A site made of exposed β-strands poses a mixed chemical problem: a binder has to cover nonpolar side chains, satisfy backbone hydrogen-bonding groups and accommodate the acidic and basic residues around them. Here the site belongs to a DUF6911 family protein from Pseudomonas, and the binder is a 71-residue minibinder. Every structure and outcome below reflects how a computational model sees the interface, and none comes from an experiment.

Target sequence: MIDCENDEKVVLELCALDNSMRPPAQITEAPAWERVSVALENAFKNGGFVYLRVLGKSHSFINELCMKSLPGQYRLVVLMKSLDPKTELLEWWEEGDSPFRGFVRFGDDDWDARTVCSDLAVAQATFKELFDYGDMPTGLLQMRSQWDPKP

Starting binder: RERRSATVLLARNGNGSETYAYAQERDDDIVAVFVYVENKNGLIIDFKPYRVPASEVVFVDDSVEVPEYLR

The binder initially meets the target mainly through its second, third and fourth strands and the loop preceding the fourth. Each mutant is compared with the parent, the best design up to that point.

With F34Y/F47Y, the predicted association with the target deteriorates, and no reliable pose emerges. In the parent, Phe34 on strand 3 rests against target Cys15, Ala25 and Ile27. Phe47 on strand 4 covers target Leu17, Ala25, Phe49 and Tyr51, and hydrogen-bonds to Tyr51 through its backbone. Both edits add a hydroxyl to largely nonpolar surroundings, but their effects cannot be separated here.

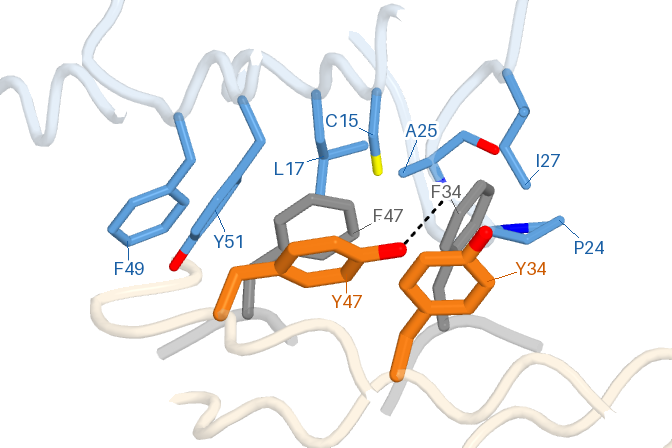
F34Y/F47Y near target Cys15, Leu17, Ala25, Ile27, Phe49 and Tyr51, with old side chains gray, new ones orange and target residues blue. Throughout, dashed lines are the polar contacts of just the one model drawn; the text follows the consensus of the predictions, so the two can differ.

The F34Y mutant is predicted to bind far less tightly than the parent, again without a dependable pose. The pocket formed by target Cys15, Ala25 and Ile27 probably offers the hydroxyl neither room nor a partner. Why the single edit fares worse than the pair is unexplained.

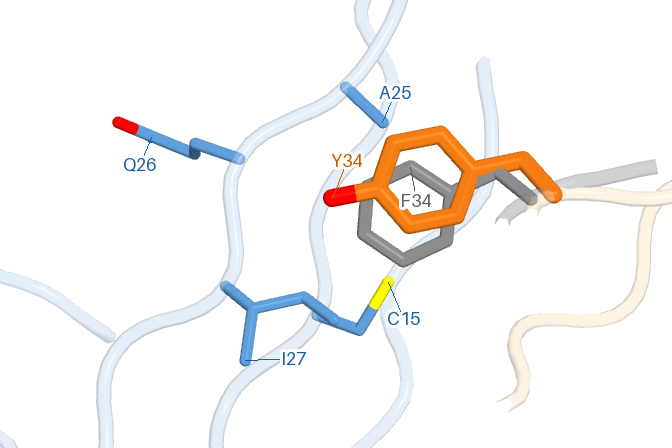
F34Y beside target Cys15, Ala25 and Ile27.

A32R is a neutral edit for predicted binding. Ala32, on strand 3, only grazes target Ile27, whereas arginine lies against it and forms a salt bridge with target Glu13. Binder Pro49 also gains a backbone hydrogen bond to target Arg53. The cost of ordering a flexible side chain may offset these gains, and the parent is retained.

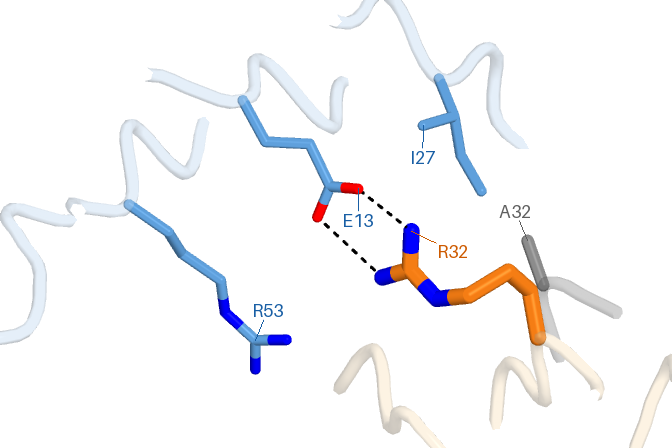
A32R with target Glu13, Ile27 and Arg53.

With E38M/K48R, the modelled association improves, and both edits are carried forward. Lys48 on strand 4 hardly reaches target Tyr51, but arginine forms a salt bridge with target Glu64. Position 38 on strand 3 merely brushes target Arg22 before and after, while binder Ile44 loses contact with that arginine. The new ion pair is a plausible cause, although neither edit is isolated.

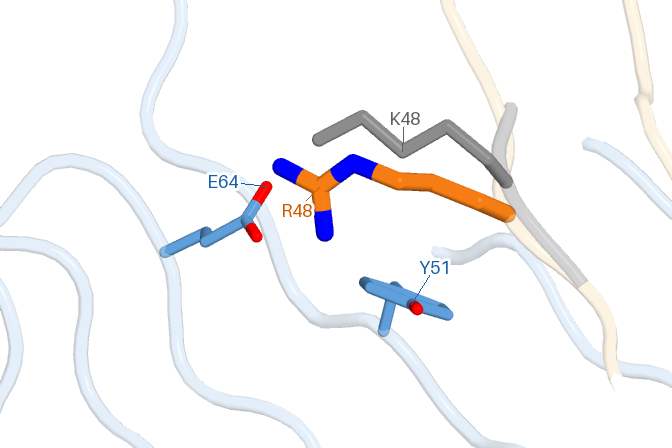
K48R with target Tyr51 and Glu64.

The R26H mutant is expected to bind more tightly and becomes the parent. On strand 2, histidine keeps the arginine's contact with target Ile27 and adds a hydrogen bond to target Glu29, perhaps because its shorter side chain places a donor better. Binder Ala32 settles onto Ile27, and Pro49 gains a backbone bond to target Arg53. Meanwhile, binder Arg48 approaches the like-charged Arg53, and Ile44 loses its backbone bond to target Asn19.

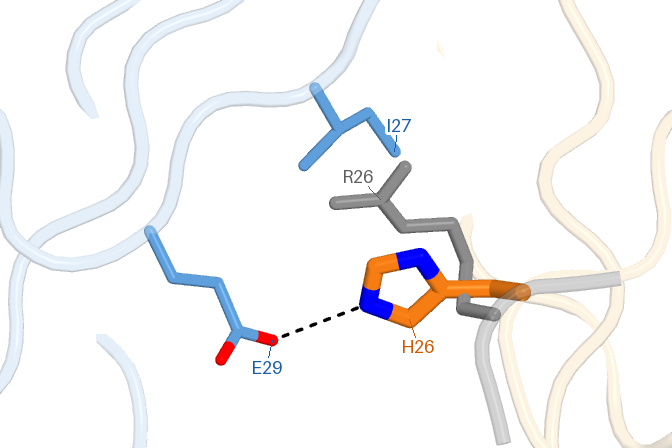
R26H with target Ile27 and Glu29.

R48Q/D61G is a downgrade to predicted binding. Glutamine hydrogen-bonds to target Tyr51 and removes the like-charge contact with Arg53, but gives up the salt bridge to Glu64. Binder loop position 61 has no lasting target contact in either form. The lost ion pair may be responsible, though glycine could also loosen the binder.

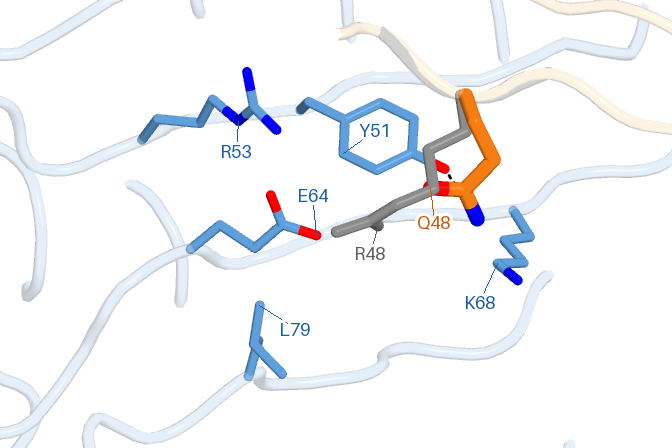
R48Q among target Tyr51, Arg53, Glu64, Lys68 and Leu79.

With Y22W/I44H, the computed association deteriorates sharply, and the binder cannot be placed with confidence. In the parent, Tyr22 on strand 2 lies against target Pro24, and loop residue Ile44 against target Leu17 and Pro23. Either the larger tryptophan or a polar histidine on this hydrophobic patch could be the cause.

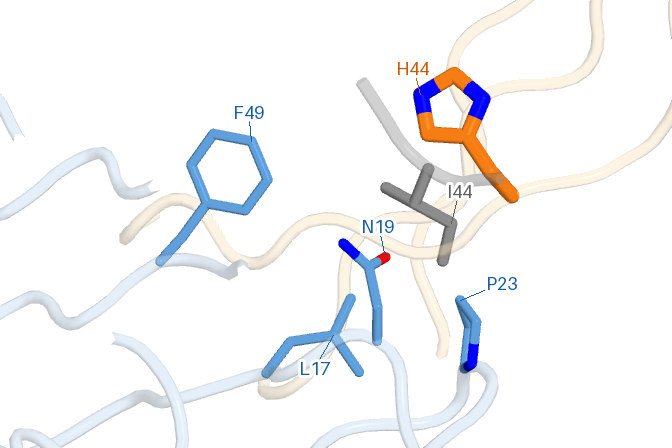
I44H, overlaid on the parent's pose, with target Leu17, Asn19, Pro23 and Phe49.

The Y22R/F47M mutant is predicted to bind much less tightly. Binder Arg22 still touches target Pro24 and adds Pro23. Met47 keeps target Leu17, Phe49 and Tyr51, including the backbone bond, but loses Cys15 and Ala25. Binder Ala32 and Ile44 also shed packing contacts, and Arg51 loses its salt bridge to target Glu29. A flexible methionine probably fills the site less completely than a ring, although Y22R may share the blame.

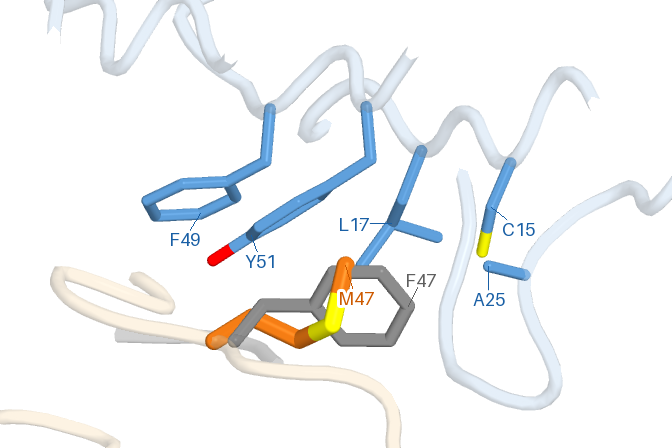
F47M with target Cys15, Leu17, Ala25, Phe49 and Tyr51.

P49I is a large downgrade to modelled binding. Pro49, on strand 4, sits against target Cys15, Tyr51 and Arg53. Isoleucine keeps the first two but loses both the packing and the backbone hydrogen bond with Arg53. Binder Ala32 also leaves target Ile27, and Gly42 loses its backbone bond to target Arg22. Proline's compact ring and restricted backbone appear to matter more than hydrophobicity alone.

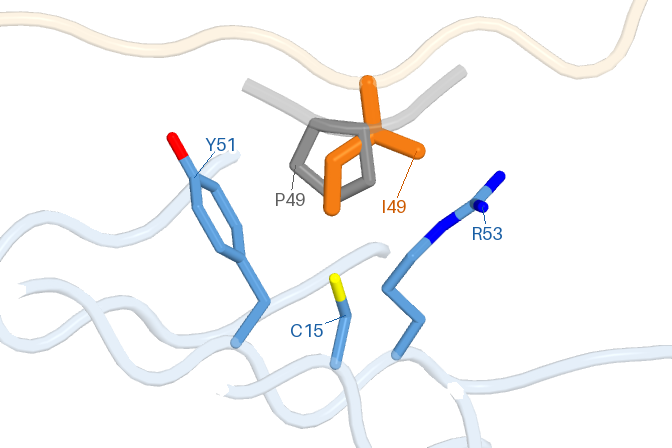
P49I with target Cys15, Tyr51 and Arg53.

With I45Y/R51Q, the predicted association weakens greatly. On strand 4, Arg51 pairs with target Glu13 and Glu29 and touches Leu55, whereas glutamine offers only a hydrogen bond to Glu13. Binder position 45 exchanges target Gly107 for Asp108, the pose shifts, and binder Arg48 loses its salt bridge to Glu64. Removing a cation from an acidic patch is a likely contributor, but the bulky tyrosine could also displace the binder.

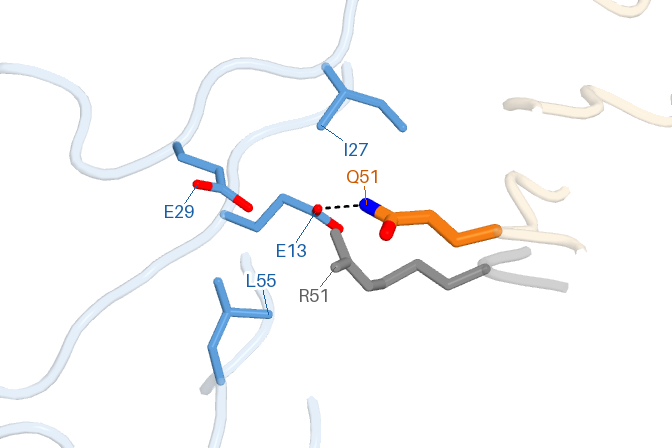
R51Q with target Glu13, Ile27, Glu29 and Leu55.

The L43V/P49V mutant is expected to bind far more weakly, and its pose is uncertain. The parent's loop residue Leu43 contacts target Asn19. Valine at position 49 is β-branched like isoleucine, so the result is consistent with a preference for proline against target Tyr51 and Arg53, though L43V may contribute.

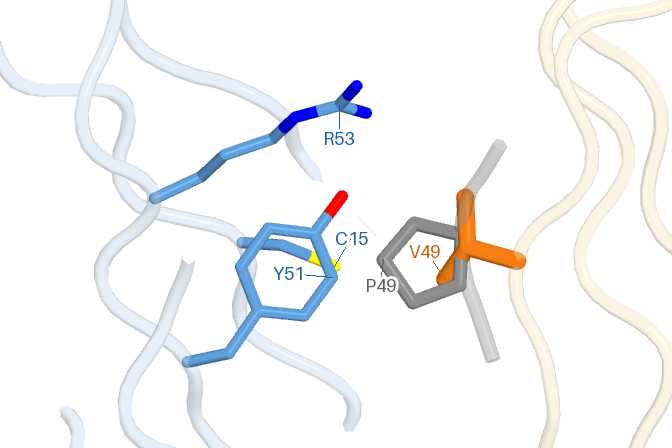
P49V with target Cys15, Tyr51 and Arg53.

M38Y/L43D is neutral for computed binding and is not kept. Binder position 38 trades a marginal contact with target Arg22 for one with Pro23. Asp43 no longer holds onto target Asn19, and binder Gly42 loses its backbone bond to Arg22. These contacts appear peripheral, unless the two edits compensate for each other.

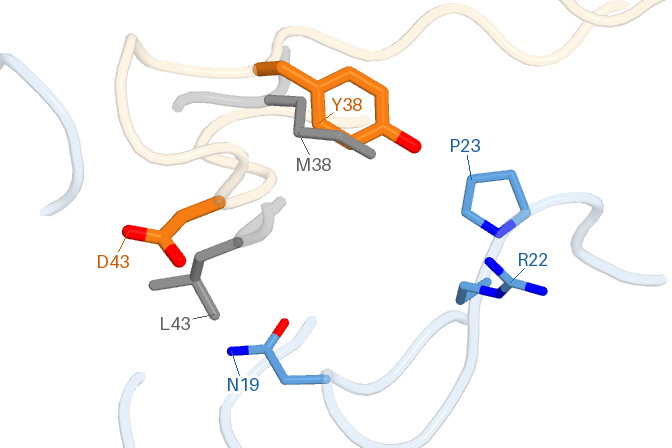
M38Y/L43D near target Asn19, Arg22 and Pro23.

With F34D/F47I, the modelled association deteriorates severely, leaving no trustworthy pose. Both rings over the target's nonpolar surface around Cys15 and Ala25 are removed. Aspartate would be costly to bury there, and isoleucine probably cannot span the same area as phenylalanine, but the individual costs are unknown.

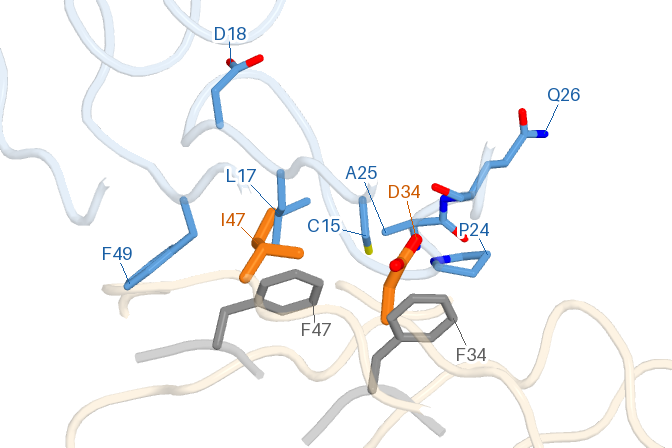
F34D/F47I, overlaid on the parent's pose, with target Cys15, Leu17, Pro24, Ala25 and Phe49.

The R48H mutant is predicted to bind less tightly. Like glutamine, histidine hydrogen-bonds to target Tyr51 but forms no salt bridge with Glu64, and binder Ile44 regains its backbone bond to target Asn19. This single edit suggests that arginine's reach and charge outweigh any repulsion from target Arg53.

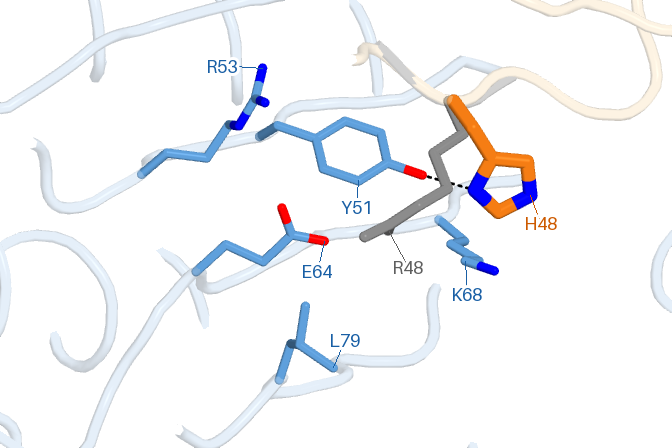
R48H among target Tyr51, Arg53, Glu64, Lys68 and Leu79.

Y50Q is a downgrade to expected binding. Both side chains at this strand 4 position make only glancing contact with target Arg53, so the contacts do not account for the loss. The tyrosine may instead support the binder's own fold.

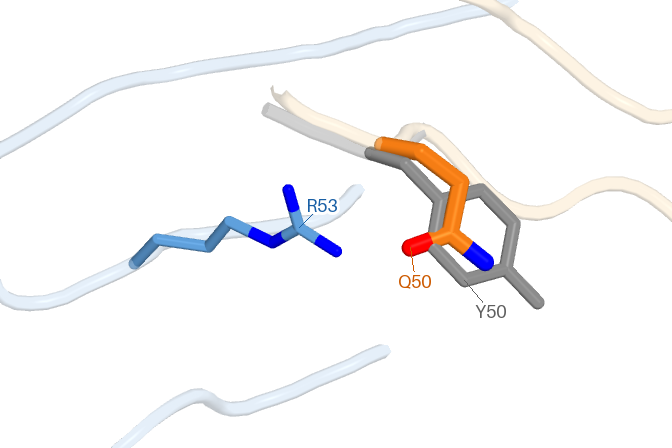
Y50Q beside target Arg53.

With G42S, the predicted association deteriorates steeply, and no credible pose is found. Loop residue Gly42 makes a backbone hydrogen bond to target Arg22, but M38Y/L43D loses that bond without evident cost. More plausibly, the loop needs a conformation or a close approach that only glycine allows.

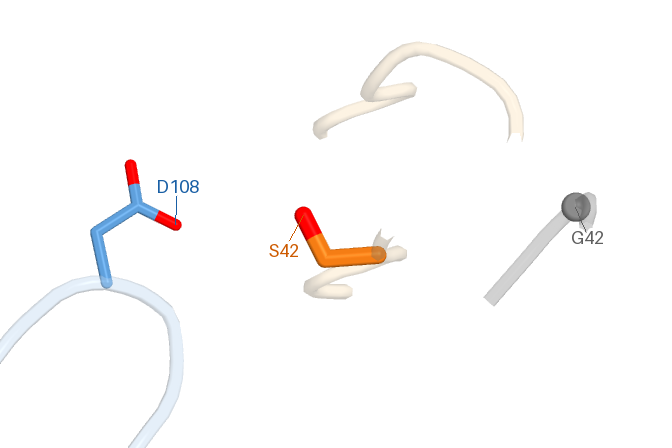
G42S, overlaid on the parent's pose, with target Asp108.

The A32P mutant is predicted to bind about as tightly as the parent, which stays in place. Proline preserves the contact with target Ile27. Binder Met38 and Ile44 come to rest against target Arg22, while Arg51 loses its salt bridge to Glu29. Together with A32R, this suggests a permissive position.

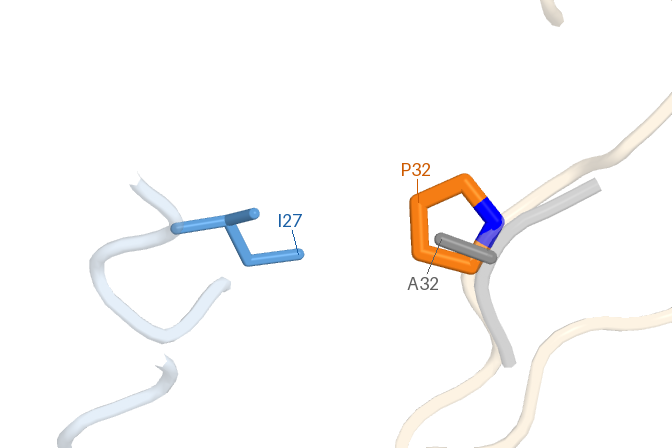
A32P beside target Ile27.

Y36V is an upgrade to modelled binding and is carried forward. On strand 3, Tyr36 touches target Pro23, whereas valine contacts both Pro23 and Leu17. Binder Ile44 recovers its backbone bond to target Asn19 and reaches Phe49, and binder Phe47 adds target Ala16. The smaller, strand-favoring side chain seems to let its neighbors settle closer.

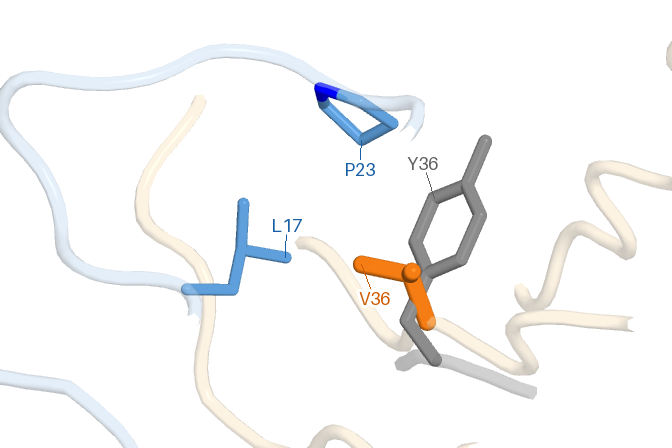
Y36V with target Leu17 and Pro23.

With P49I, now on the Val36 parent, the computed association again deteriorates greatly, this time without a reliable pose. Closer packing elsewhere apparently does not replace the fit of binder Pro49 against target Cys15, Tyr51 and Arg53.

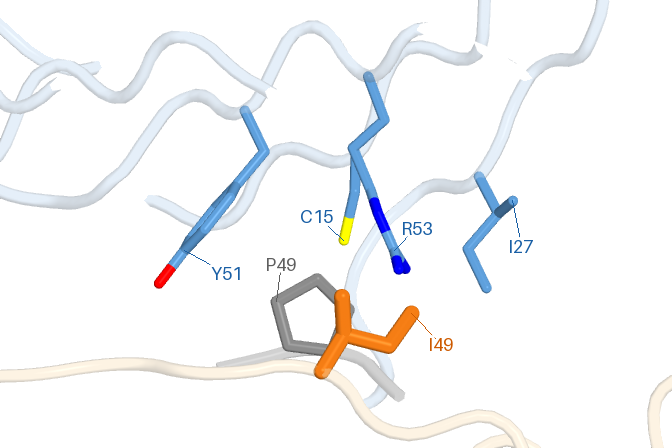
P49I with target Cys15, Ile27, Tyr51 and Arg53.

The best design overall carries R26H/Y36V/E38M/K48R. It is predicted to bind far better than the starting binder, with a confidently modelled interface that also includes a hydrogen bond from binder Asn15 to target Asp108.

Final binder: RERRSATVLLARNGNGSETYAYAQEHDDDIVAVFVVVMNKNGLIIDFRPYRVPASEVVFVDDSVEVPEYLR

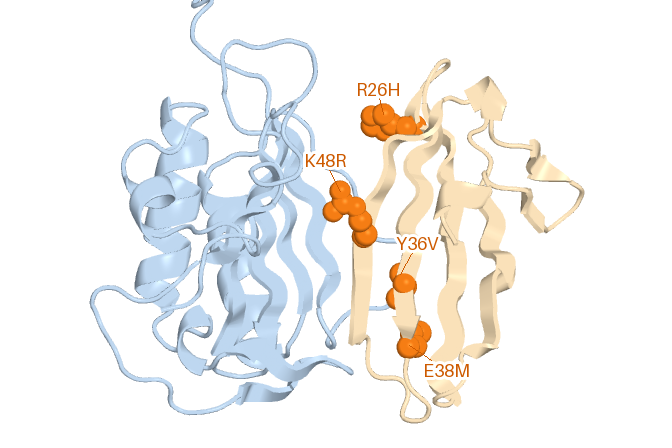
The final complex, with the target pale blue, the binder pale orange and side chains that differ from the start as orange spheres.

The predictions favor a close-fitting nonpolar center. Binder Phe34 and Phe47 cover the target surface around Cys15 and Ala25, Val36 and Ile44 meet target Leu17, and Pro49 fits against target Tyr51 and Arg53. Backbone hydrogen bonds run from binder positions 44, 47 and 49. At the rim, the predictions favor partners for the target's glutamates: His26 for Glu29, Arg48 for Glu64, and Arg51 for Glu13 and Glu29. The support for Ile44, Phe47 and Arg51 rests on contacts and paired edits only.

Binder position 32 appears tolerant, as perhaps do 38 and 43, whereas Gly42 and Tyr50 are best retained despite their sparse contacts. The predictions disfavor a hydroxyl on the ring at 34, a β-branched replacement for Pro49, a shorter neutral side chain at 48 and the bulk of tyrosine at 36.